# Designing an antibody Fv against a HutD/Ves family protein

An arginine, long and positively charged, sits on a loop at this site on a HutD/Ves family protein from Micrococcaceae, near strands that mix hydrophobic and polar side chains. All structures here are modelled, and every effect on binding is predicted from them, not measured.

Target sequence: MPGSNSSGSTTGAVRSVLYASLLPPVHWKNGGGITREIALAPQGAGYADFDWRLSLADIVESGPFSSLPGVDRHFLMGTKGSLKMIIDGRPRQLALGSRAVFAGEADVAVEVIQGPTRNLNLMTRREVCGGSIEMLQIRAPFLVGAGRGPVAVVVLAGTVELKDGTTLEPFHVLIPGPDEEPVLGHDALVAAVRVWRKPPA

Starting Fv: VH: EVQLQESGPGLVKPSETLSLTCTVSGDSISYYFWNWIRQPPGRALEWMGYILRSGNTRYSLSLRSRITISRDTSKNQYSLRLSSVTAADTAMYYCALTDWDTFAMDYWGQGTTVTVSS VL: DIVLTQSPSSLSASVGDRVTITCRASESLSYNGLNYLHWFQQKPGKAPKLLIYLASNLQSGVPSRFSGSGSGTDFTLTISSLQPEDFATYYCQQNFYGLYTFGQGTKLEIK

In silico complex, binder last:
Amino acid sequence: MPGSNSSGSTTGAVRSVLYASLLPPVHWKNGGGITREIALAPQGAGYADFDWRLSLADIVESGPFSSLPGVDRHFLMGTKGSLKMIIDGRPRQLALGSRAVFAGEADVAVEVIQGPTRNLNLMTRREVCGGSIEMLQIRAPFLVGAGRGPVAVVVLAGTVELKDGTTLEPFHVLIPGPDEEPVLGHDALVAAVRVWRKPPA
Amino acid sequence: EVQLQESGPGLVKPSETLSLTCTVSGDSISYYFWNWIRQPPGRALEWMGYILRSGNTRYSLSLRSRITISRDTSKNQYSLRLSSVTAADTAMYYCALTDWDTFAMDYWGQGTTVTVSS
Amino acid sequence: DIVLTQSPSSLSASVGDRVTITCRASESLSYNGLNYLHWFQQKPGKAPKLLIYLASNLQSGVPSRFSGSGSGTDFTLTISSLQPEDFATYYCQQNFYGLYTFGQGTKLEIK
Repeated sequence: MPGSNSSGSTTGAVRSVLYASLLPPVHWKNGGGITREIALAPQGAGYADFDWRLSLADIVESGPFSSLPGVDRHFLMGTKGSLKMIIDGRPRQLALGSRAVFAGEADVAVEVIQGPTRNLNLMTRREVCGGSIEMLQIRAPFLVGAGRGPVAVVVLAGTVELKDGTTLEPFHVLIPGPDEEPVLGHDALVAAVRVWRKPPA
Repeated sequence: EVQLQESGPGLVKPSETLSLTCTVSGDSISYYFWNWIRQPPGRALEWMGYILRSGNTRYSLSLRSRITISRDTSKNQYSLRLSSVTAADTAMYYCALTDWDTFAMDYWGQGTTVTVSS
Repeated sequence: DIVLTQSPSSLSASVGDRVTITCRASESLSYNGLNYLHWFQQKPGKAPKLLIYLASNLQSGVPSRFSGSGSGTDFTLTISSLQPEDFATYYCQQNFYGLYTFGQGTKLEIK
């Protein structure tokens, strides 16, 4: 039955599991770290036309963040360590699970006090969508999927087990599918990444 | 339909190891939490532990130093071993399955009595 | 361990009575919109039978006279019109954070 299902998507909607450390690295110009793209929407978008983008950044050395006009940035520190983030001249101390939300236009730099660190960045195009990253301890079977809730679940510590026996380790990422699915934690901390579309103004 | 049956010796001597097997039948049974529960005579139910499809186990804190739950993937069976038993381990022993959809133990075996006595 | 305390420990009732049994947890069982508390019925010499899961959901095949309510630390099992087959011991059970515990039981006897 050739050619009948070529409409730009060749697979049905399913959950996916990926290991962020195996994703293609992009080295920073200053050599102070690397960034790996975990997910974005729409698929295939670039920096000029994504609605949102989730990435993992390994920060090794102190340095500035790039300016991204029209974008809001949602930062979560995902490993033990210590960073000092300076946002428009105002310092803030960060540790595992610390969050920072700031405009892409803001003047932002980070000082590495105790590193290196691995950090989640969710970028949202301000006029299109909002988002959040929250750290959760999985205390009981946690439900994901069904078109609402997180667009991604990132393991930060411990392990997460799926119904089929698949085990996710730190910095494995679950992209939930369209069906509701339980996940079980074994001493697990996760980052829940949420995105929502804004209504037209 | 899922069915469970406990088997093993009904009498165990003090200081020895209690060993039981649960045989499970039915479709898709590997997707459950595979539990052991006990009930001393006239007393409340006590959860002992479970094993998952992955091989991961969880044990009650009071028993974790003496308990091992394992499964035989070739026979749809899982086992309980409880070491260094005393009279306090005399009980009815049940196997039960926790459903991933309800998170509740909706299938139980009939139970088997184990007496710890000289 | 989360301690579950049932009240009363025993009660006597007549066929047709409305019966309530409570279960109090030593810490909240609420997580992400669910309450990890279940109710079981056990008759002498028989395995327990699941009645209510996740605080308020009636298990398939269980008569609608059984209902569960509550959240957080306080939960109730209700039997709206007691039948002869309902005389049994009732247990609440929690599986919050993967460590299962049972209440001490409530024995329901015929008056």

H: and L: mark the antibody's heavy and light chains, each numbered sequentially; residues without a prefix belong to the target. Each round mutates the incumbent, the best design so far, and is compared with it.

## Round 1: L:Tyr36 to Phe, L:Gly98 to Met

The predicted effect is neutral, so the starting design stays. In CDR-L1, L:Phe36 still rests against Ala140 and Pro141 but lacks the hydroxyl that bonded to the Pro141 backbone. In CDR-L3, methionine reaches Pro141 and Leu184, where glycine only grazed Arg139. The loss and gain may cancel.

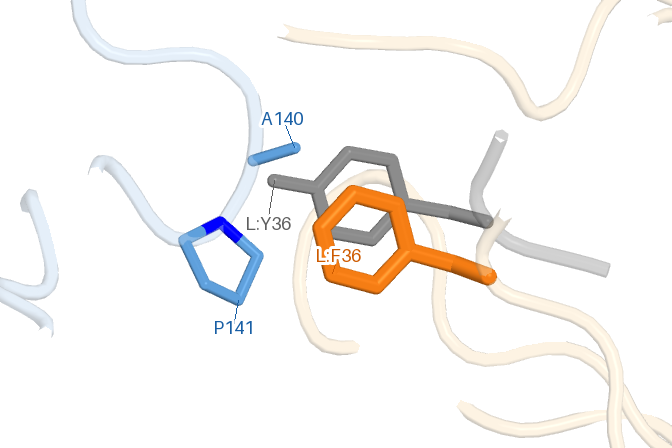
L:Tyr36 to Phe beside Ala140 and Pro141, with the old side chain gray, the new one orange and target residues blue. Each close-up shows one of several predicted models, with close polar atoms joined by dashes; the description keeps to bonds found in a majority of the models.

## Round 2: H:Tyr31 to Asp

This mutation makes no real predicted difference and is dropped. In CDR-H1, tyrosine touches Lys163 and Asp164, and aspartate only Lys163, suggesting that the ring adds little.

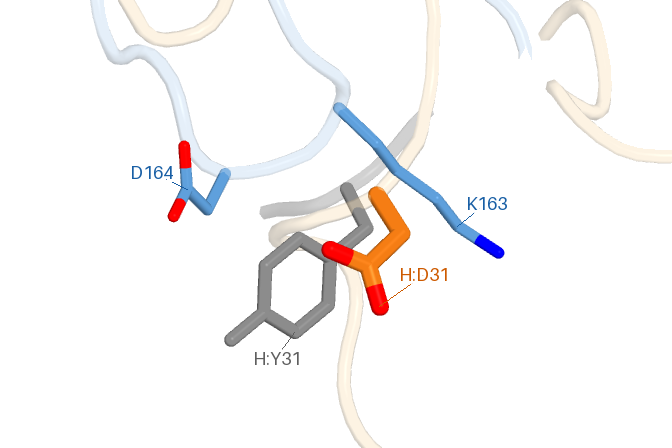
H:Tyr31 to Asp near Lys163 and Asp164.

## Round 3: H:Phe33 to Asn, H:Leu52 to Ile, L:Asn32 to Tyr, L:Gly98 to Phe

Together these are predicted to be neutral, and none is kept. H:Asn33 gives up Leu184, while H:Ile52 in CDR-H2 trades Glu161 for His186. L:Tyr32 retains Phe142, adds Leu136 and hydrogen-bonds to Glu134; L:Phe98 meets Arg139. The antibody also shifts on the target, obscuring individual contributions.

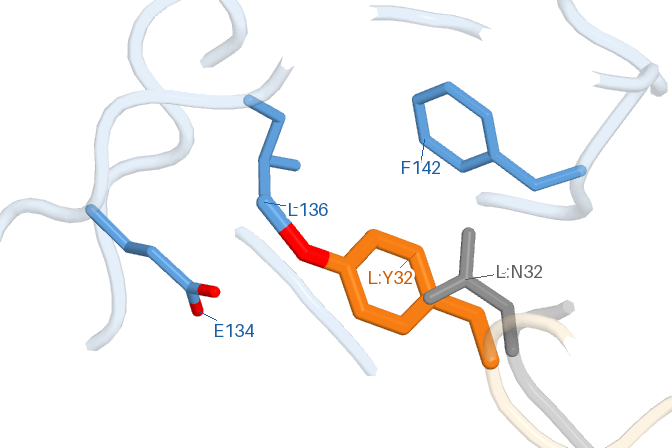
L:Asn32 to Tyr with Glu134, Leu136 and Phe142.

## Round 4: H:Tyr31 to Asp, H:Arg58 to Tyr, L:Tyr31 to Gln, L:Leu34 to Arg

The predicted effect is positive, and all four mutations enter the incumbent. H:Arg58 in CDR-H2 merely brushed Gly185 and His186, whereas tyrosine lies against His186 and hydrogen-bonds to Glu161. H:Asp31 forms a salt bridge with Lys163.

In CDR-L1, L:Gln31 replaces tyrosine's broad coverage and backbone bonds to Gln137 and Arg139 with a bond to the Ala140 backbone. L:Arg34 keeps leucine's contact with Leu143. H:Asp31 was neutral alone, so the gain probably involves the others, though none is isolated.

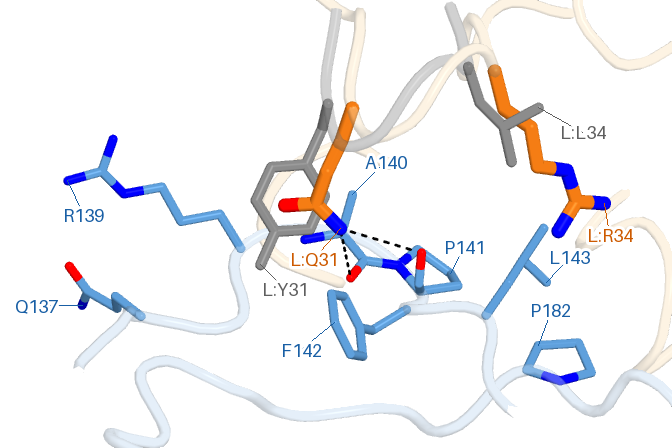
L:Tyr31 to Gln and L:Leu34 to Arg near Gln137, Arg139, Ala140 and Leu143.

## Round 5: L:Tyr97 to Asp, L:Gly98 to Asn

This CDR-L3 pair has a positive predicted effect and is carried forward. L:Tyr97 lay against Arg139 and bonded to it backbone to backbone; aspartate makes a salt bridge instead. L:Asn98 bonds to the Gly185 backbone, replacing glycine's backbone bond to His186. Charge pairing plausibly helps, but CDR-H2 contacts rearrange too.

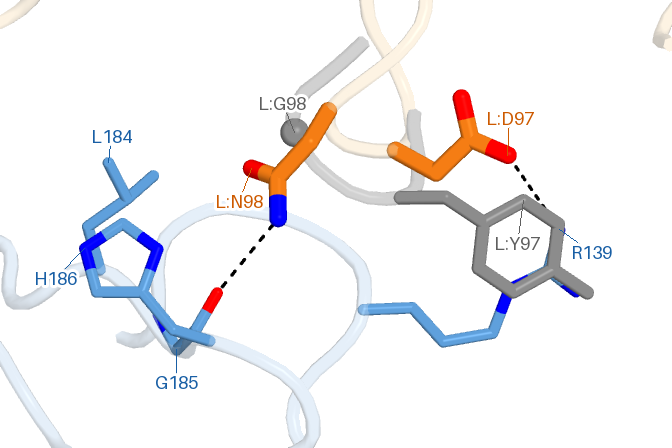
L:Tyr97 to Asp and L:Gly98 to Asn with Arg139, Leu184, Gly185 and His186.

## Round 6: H:Trp100 to Phe, L:Tyr36 to Phe, L:Phe96 to Leu, L:Asn98 to Ser

The predicted effect is strongly negative, and the incumbent stands. The variant cannot be placed reliably, so only the old contacts offer clues. H:Trp100 in CDR-H3 covers Leu162, Lys163 and Leu184, which a smaller ring may not span. L:Phe96 lies along Arg139 and Ala140, and the side chains of L:Tyr36 and L:Asn98 bond to target backbone.

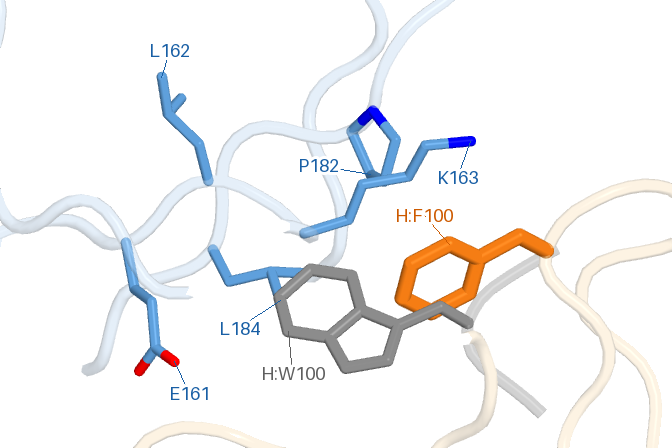
H:Trp100 to Phe near Leu162, Lys163 and Leu184.

## Round 7: H:Asp31 to Asn

Predicted binding is essentially unchanged, and aspartate stays. Both side chains touch Lys163. The earlier salt bridge is already absent from the incumbent's model, so charge here seems dispensable.

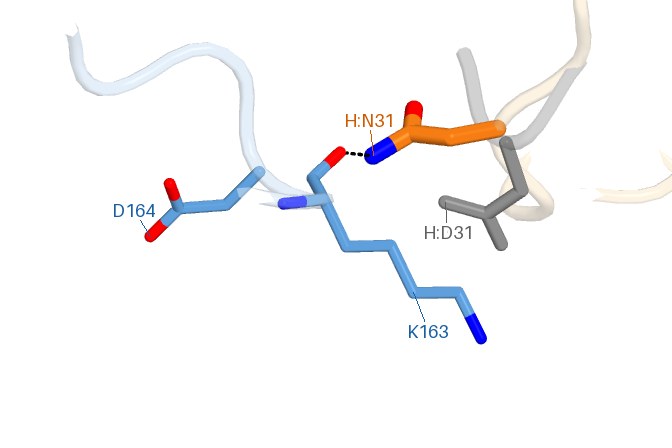
H:Asp31 to Asn beside Lys163 and Asp164.

## Round 8: H:Trp100 to Gln, L:Asp97 to Tyr

A large negative effect is predicted, leaving the incumbent in place. No dependable complex emerges. Glutamine lacks the broad indole face that covered Leu162 and Leu184, and tyrosine cannot form a salt bridge with Arg139; either loss could matter.

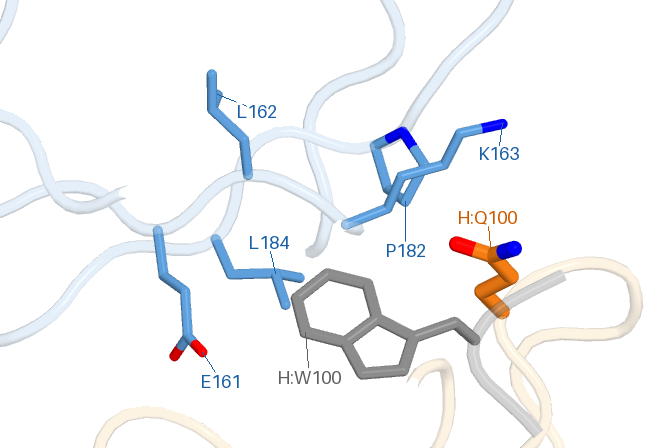
H:Trp100 to Gln near Leu162, Lys163 and Leu184.

## Round 9: H:Ser30 to Trp, H:Phe33 to Ile, H:Trp100 to Ser, H:Asp101 to Gln

This set is strongly negative in the prediction and is discarded. Its binding mode is uncertain. It removes two aromatics touching Leu184, neutralizes the H:Asp101 charge that paired with Lys163, and adds bulk at H:30, which had no stable target contact. Losing H:Trp100 is a recurring suspect, though never tested alone.

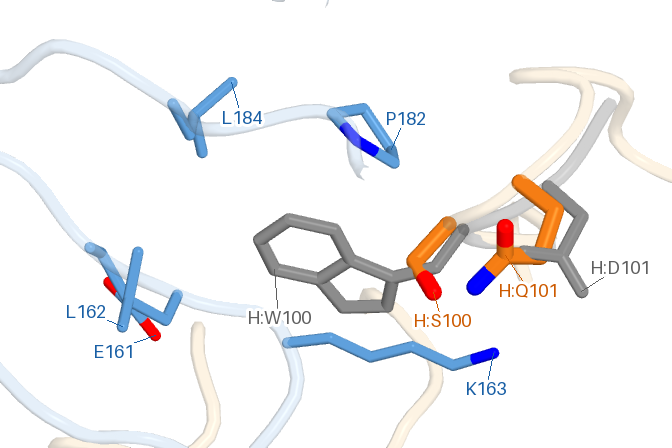
H:Trp100 to Ser and H:Asp101 to Gln near Lys163 and Leu184, with the variant superimposed on the earlier design's pose.

## Round 10: H:Leu52 to Phe, H:Asp101 to Glu, H:Phe103 to Leu, L:Asn95 to Thr

The predicted effect is sharply negative, with no trustworthy placement, and nothing is kept. In the incumbent, H:Leu52 fits against Glu161 and Leu184, H:Asp101 pairs with Lys163, H:Phe103 contacts Pro141 and Pro182, and L:Asn95 skims Pro141. The replacements largely preserve chemistry, so shape may be the problem.

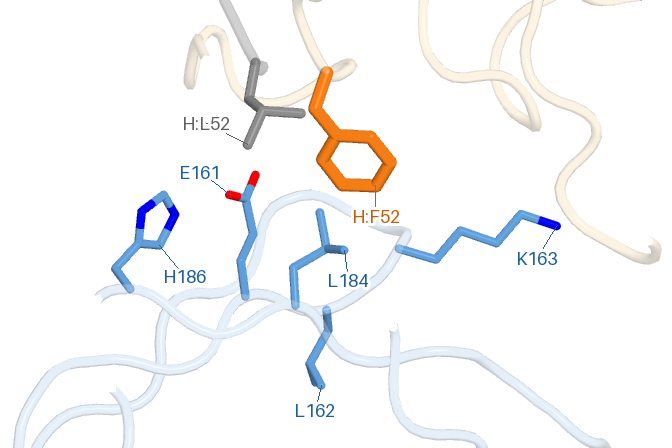
H:Leu52 to Phe near Glu161, Leu184 and His186.

## Round 11: H:Phe33 to Tyr, H:Asn56 to Met, L:Tyr36 to Thr, L:Phe96 to Trp

Here the predicted effect is negative, and the incumbent holds. H:Tyr33 still touches Leu184, and L:Trp96 still touches Arg139 and Ala140. However, H:Met56 loses asparagine's hydrogen bonds to Glu161 and His186, and the short L:Thr36 scarcely reaches Ala140 and Pro141, forfeiting the backbone bond. A salt bridge between L:Glu27 and Arg139 also disappears. These losses could explain the decline.

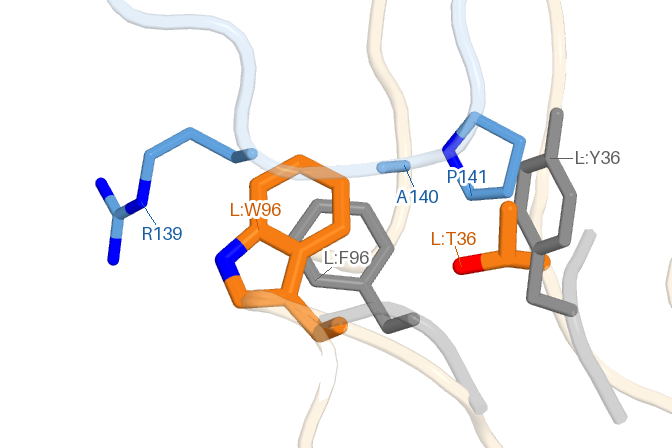
L:Phe96 to Trp and L:Tyr36 to Thr beside Arg139, Ala140 and Pro141.

## Round 12: H:Asp31 to Tyr, H:Tyr58 to His, L:Asp97 to Tyr, L:Asn98 to Ser

The combination has a negative predicted effect and is set aside. H:Tyr31 regains Asp164, but H:His58 loses tyrosine's hydrogen bond and most of its contact with His186, and L:Ser98 lets go of Gly185. L:Tyr97 hydrogen-bonds to Arg139, which loses its salt bridges to L:Asp97 and L:Glu27. Weaker polar pairing is a likely cause.

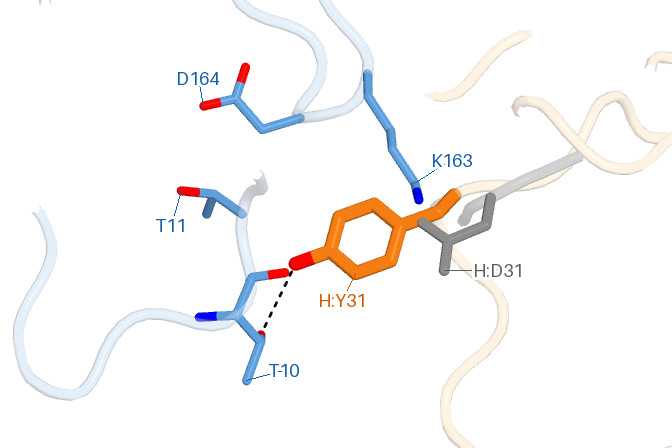
H:Asp31 to Tyr near Lys163 and Asp164.

## Round 13: L:Asp97 to Tyr, L:Asn98 to Ile

The prediction is negative, so the incumbent remains. L:Tyr97 touches Arg139 and hydrogen-bonds to His186 and Asp187, while L:Ile98 meets Leu184 and His186. These contacts apparently cannot replace the salt bridge and the Gly185 bond. Because L:Tyr97 permits a modelled complex here, the failure in round 8 points more toward losing H:Trp100.

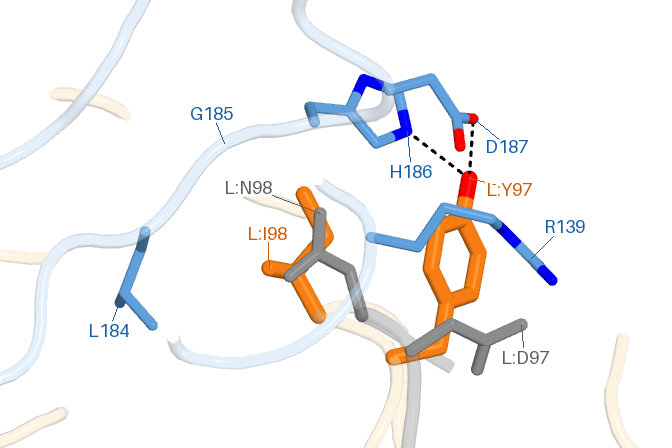
L:Asp97 to Tyr and L:Asn98 to Ile with Arg139, Leu184, His186 and Asp187.

## Round 14: H:Phe103 to Tyr, L:Arg34 to Phe

The predicted effect is neutral, and neither is adopted. H:Tyr103 keeps Pro141 but loses Pro182. L:Phe34 touches Leu143 as arginine and leucine did, suggesting that this contact needs no charge.

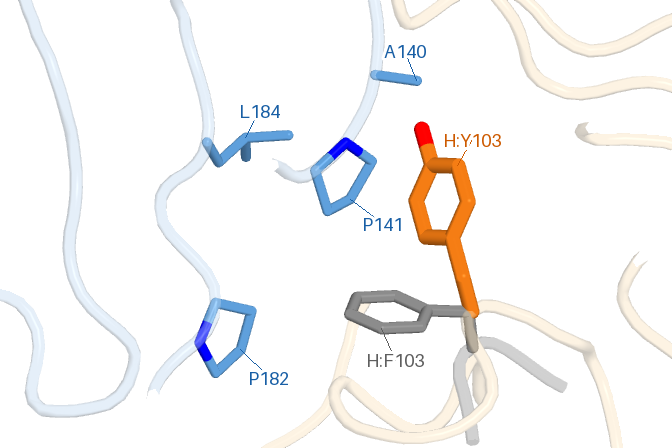
H:Phe103 to Tyr near Pro141 and Pro182.

## Round 15: L:Asn32 to Gln

A positive effect is predicted, and this variant becomes the incumbent. Asparagine in CDR-L1 touched only Phe142; glutamine also contacts Leu143 and hydrogen-bonds to its backbone. The extra methylene probably brings the amide within reach of that strand.

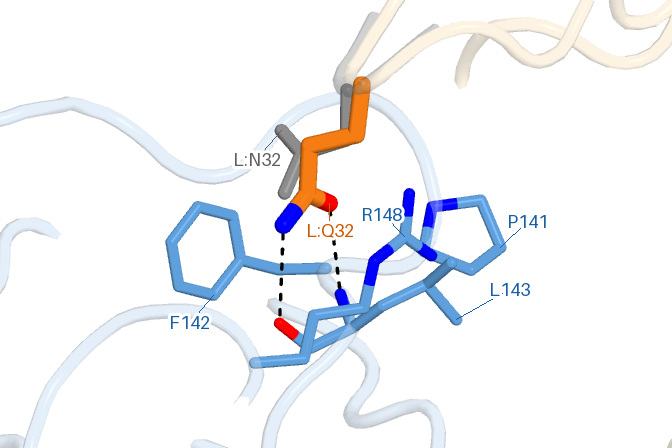
L:Asn32 to Gln beside Phe142 and Leu143.

## The final design

The best design combines the mutations of rounds 4, 5 and 15. Its interface is confidently modelled and its predicted binding is far better than the start's.

Final Fv: VH: EVQLQESGPGLVKPSETLSLTCTVSGDSISDYFWNWIRQPPGRALEWMGYILRSGNTYYSLSLRSRITISRDTSKNQYSLRLSSVTAADTAMYYCALTDWDTFAMDYWGQGTTVTVSS VL: DIVLTQSPSSLSASVGDRVTITCRASESLSQQGRNYLHWFQQKPGKAPKLLIYLASNLQSGVPSRFSGSGSGTDFTLTISSLQPEDFATYYCQQNFDNLYTFGQGTKLEIK

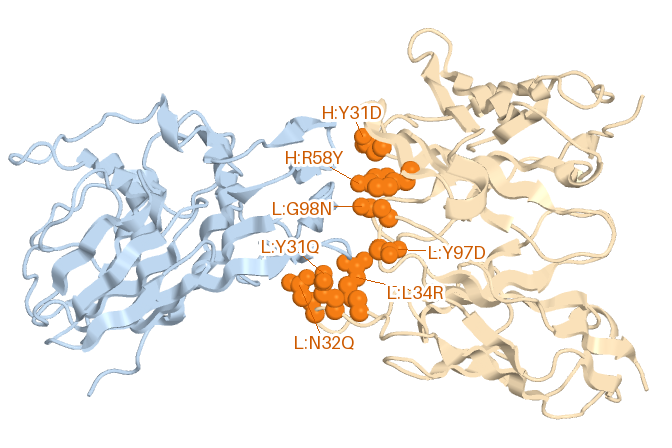
The final complex, with the target pale blue, the antibody pale orange and side chains that differ from the start as orange spheres.

## What this target wants

The predictions favor a hydrophobic core, with H:Trp100 over Leu162, Lys163, Pro182 and Leu184, supported by H:Phe33 and H:Leu52, and an aromatic at H:103 against Pro141. Around it, they favor acidic partners for Arg139 at L:Asp97 and L:Glu27, and hydrogen bonds to Glu161 and His186 from H:Ser54, H:Asn56 and H:Tyr58.

Exposed target backbone appears to suit polar side chains of matching reach: L:Gln31 at Ala140, L:Tyr36 at Pro141, L:Asn98 at Gly185 and L:Gln32 at Leu143, the only gain traced to a single mutation. H:31 and L:34 seem tolerant.

The predictions argue against shrinking H:Trp100, reshaping several core residues at once, or trading the polar pair at L:97 and L:98 for bulk, although each warning rests on combined mutations.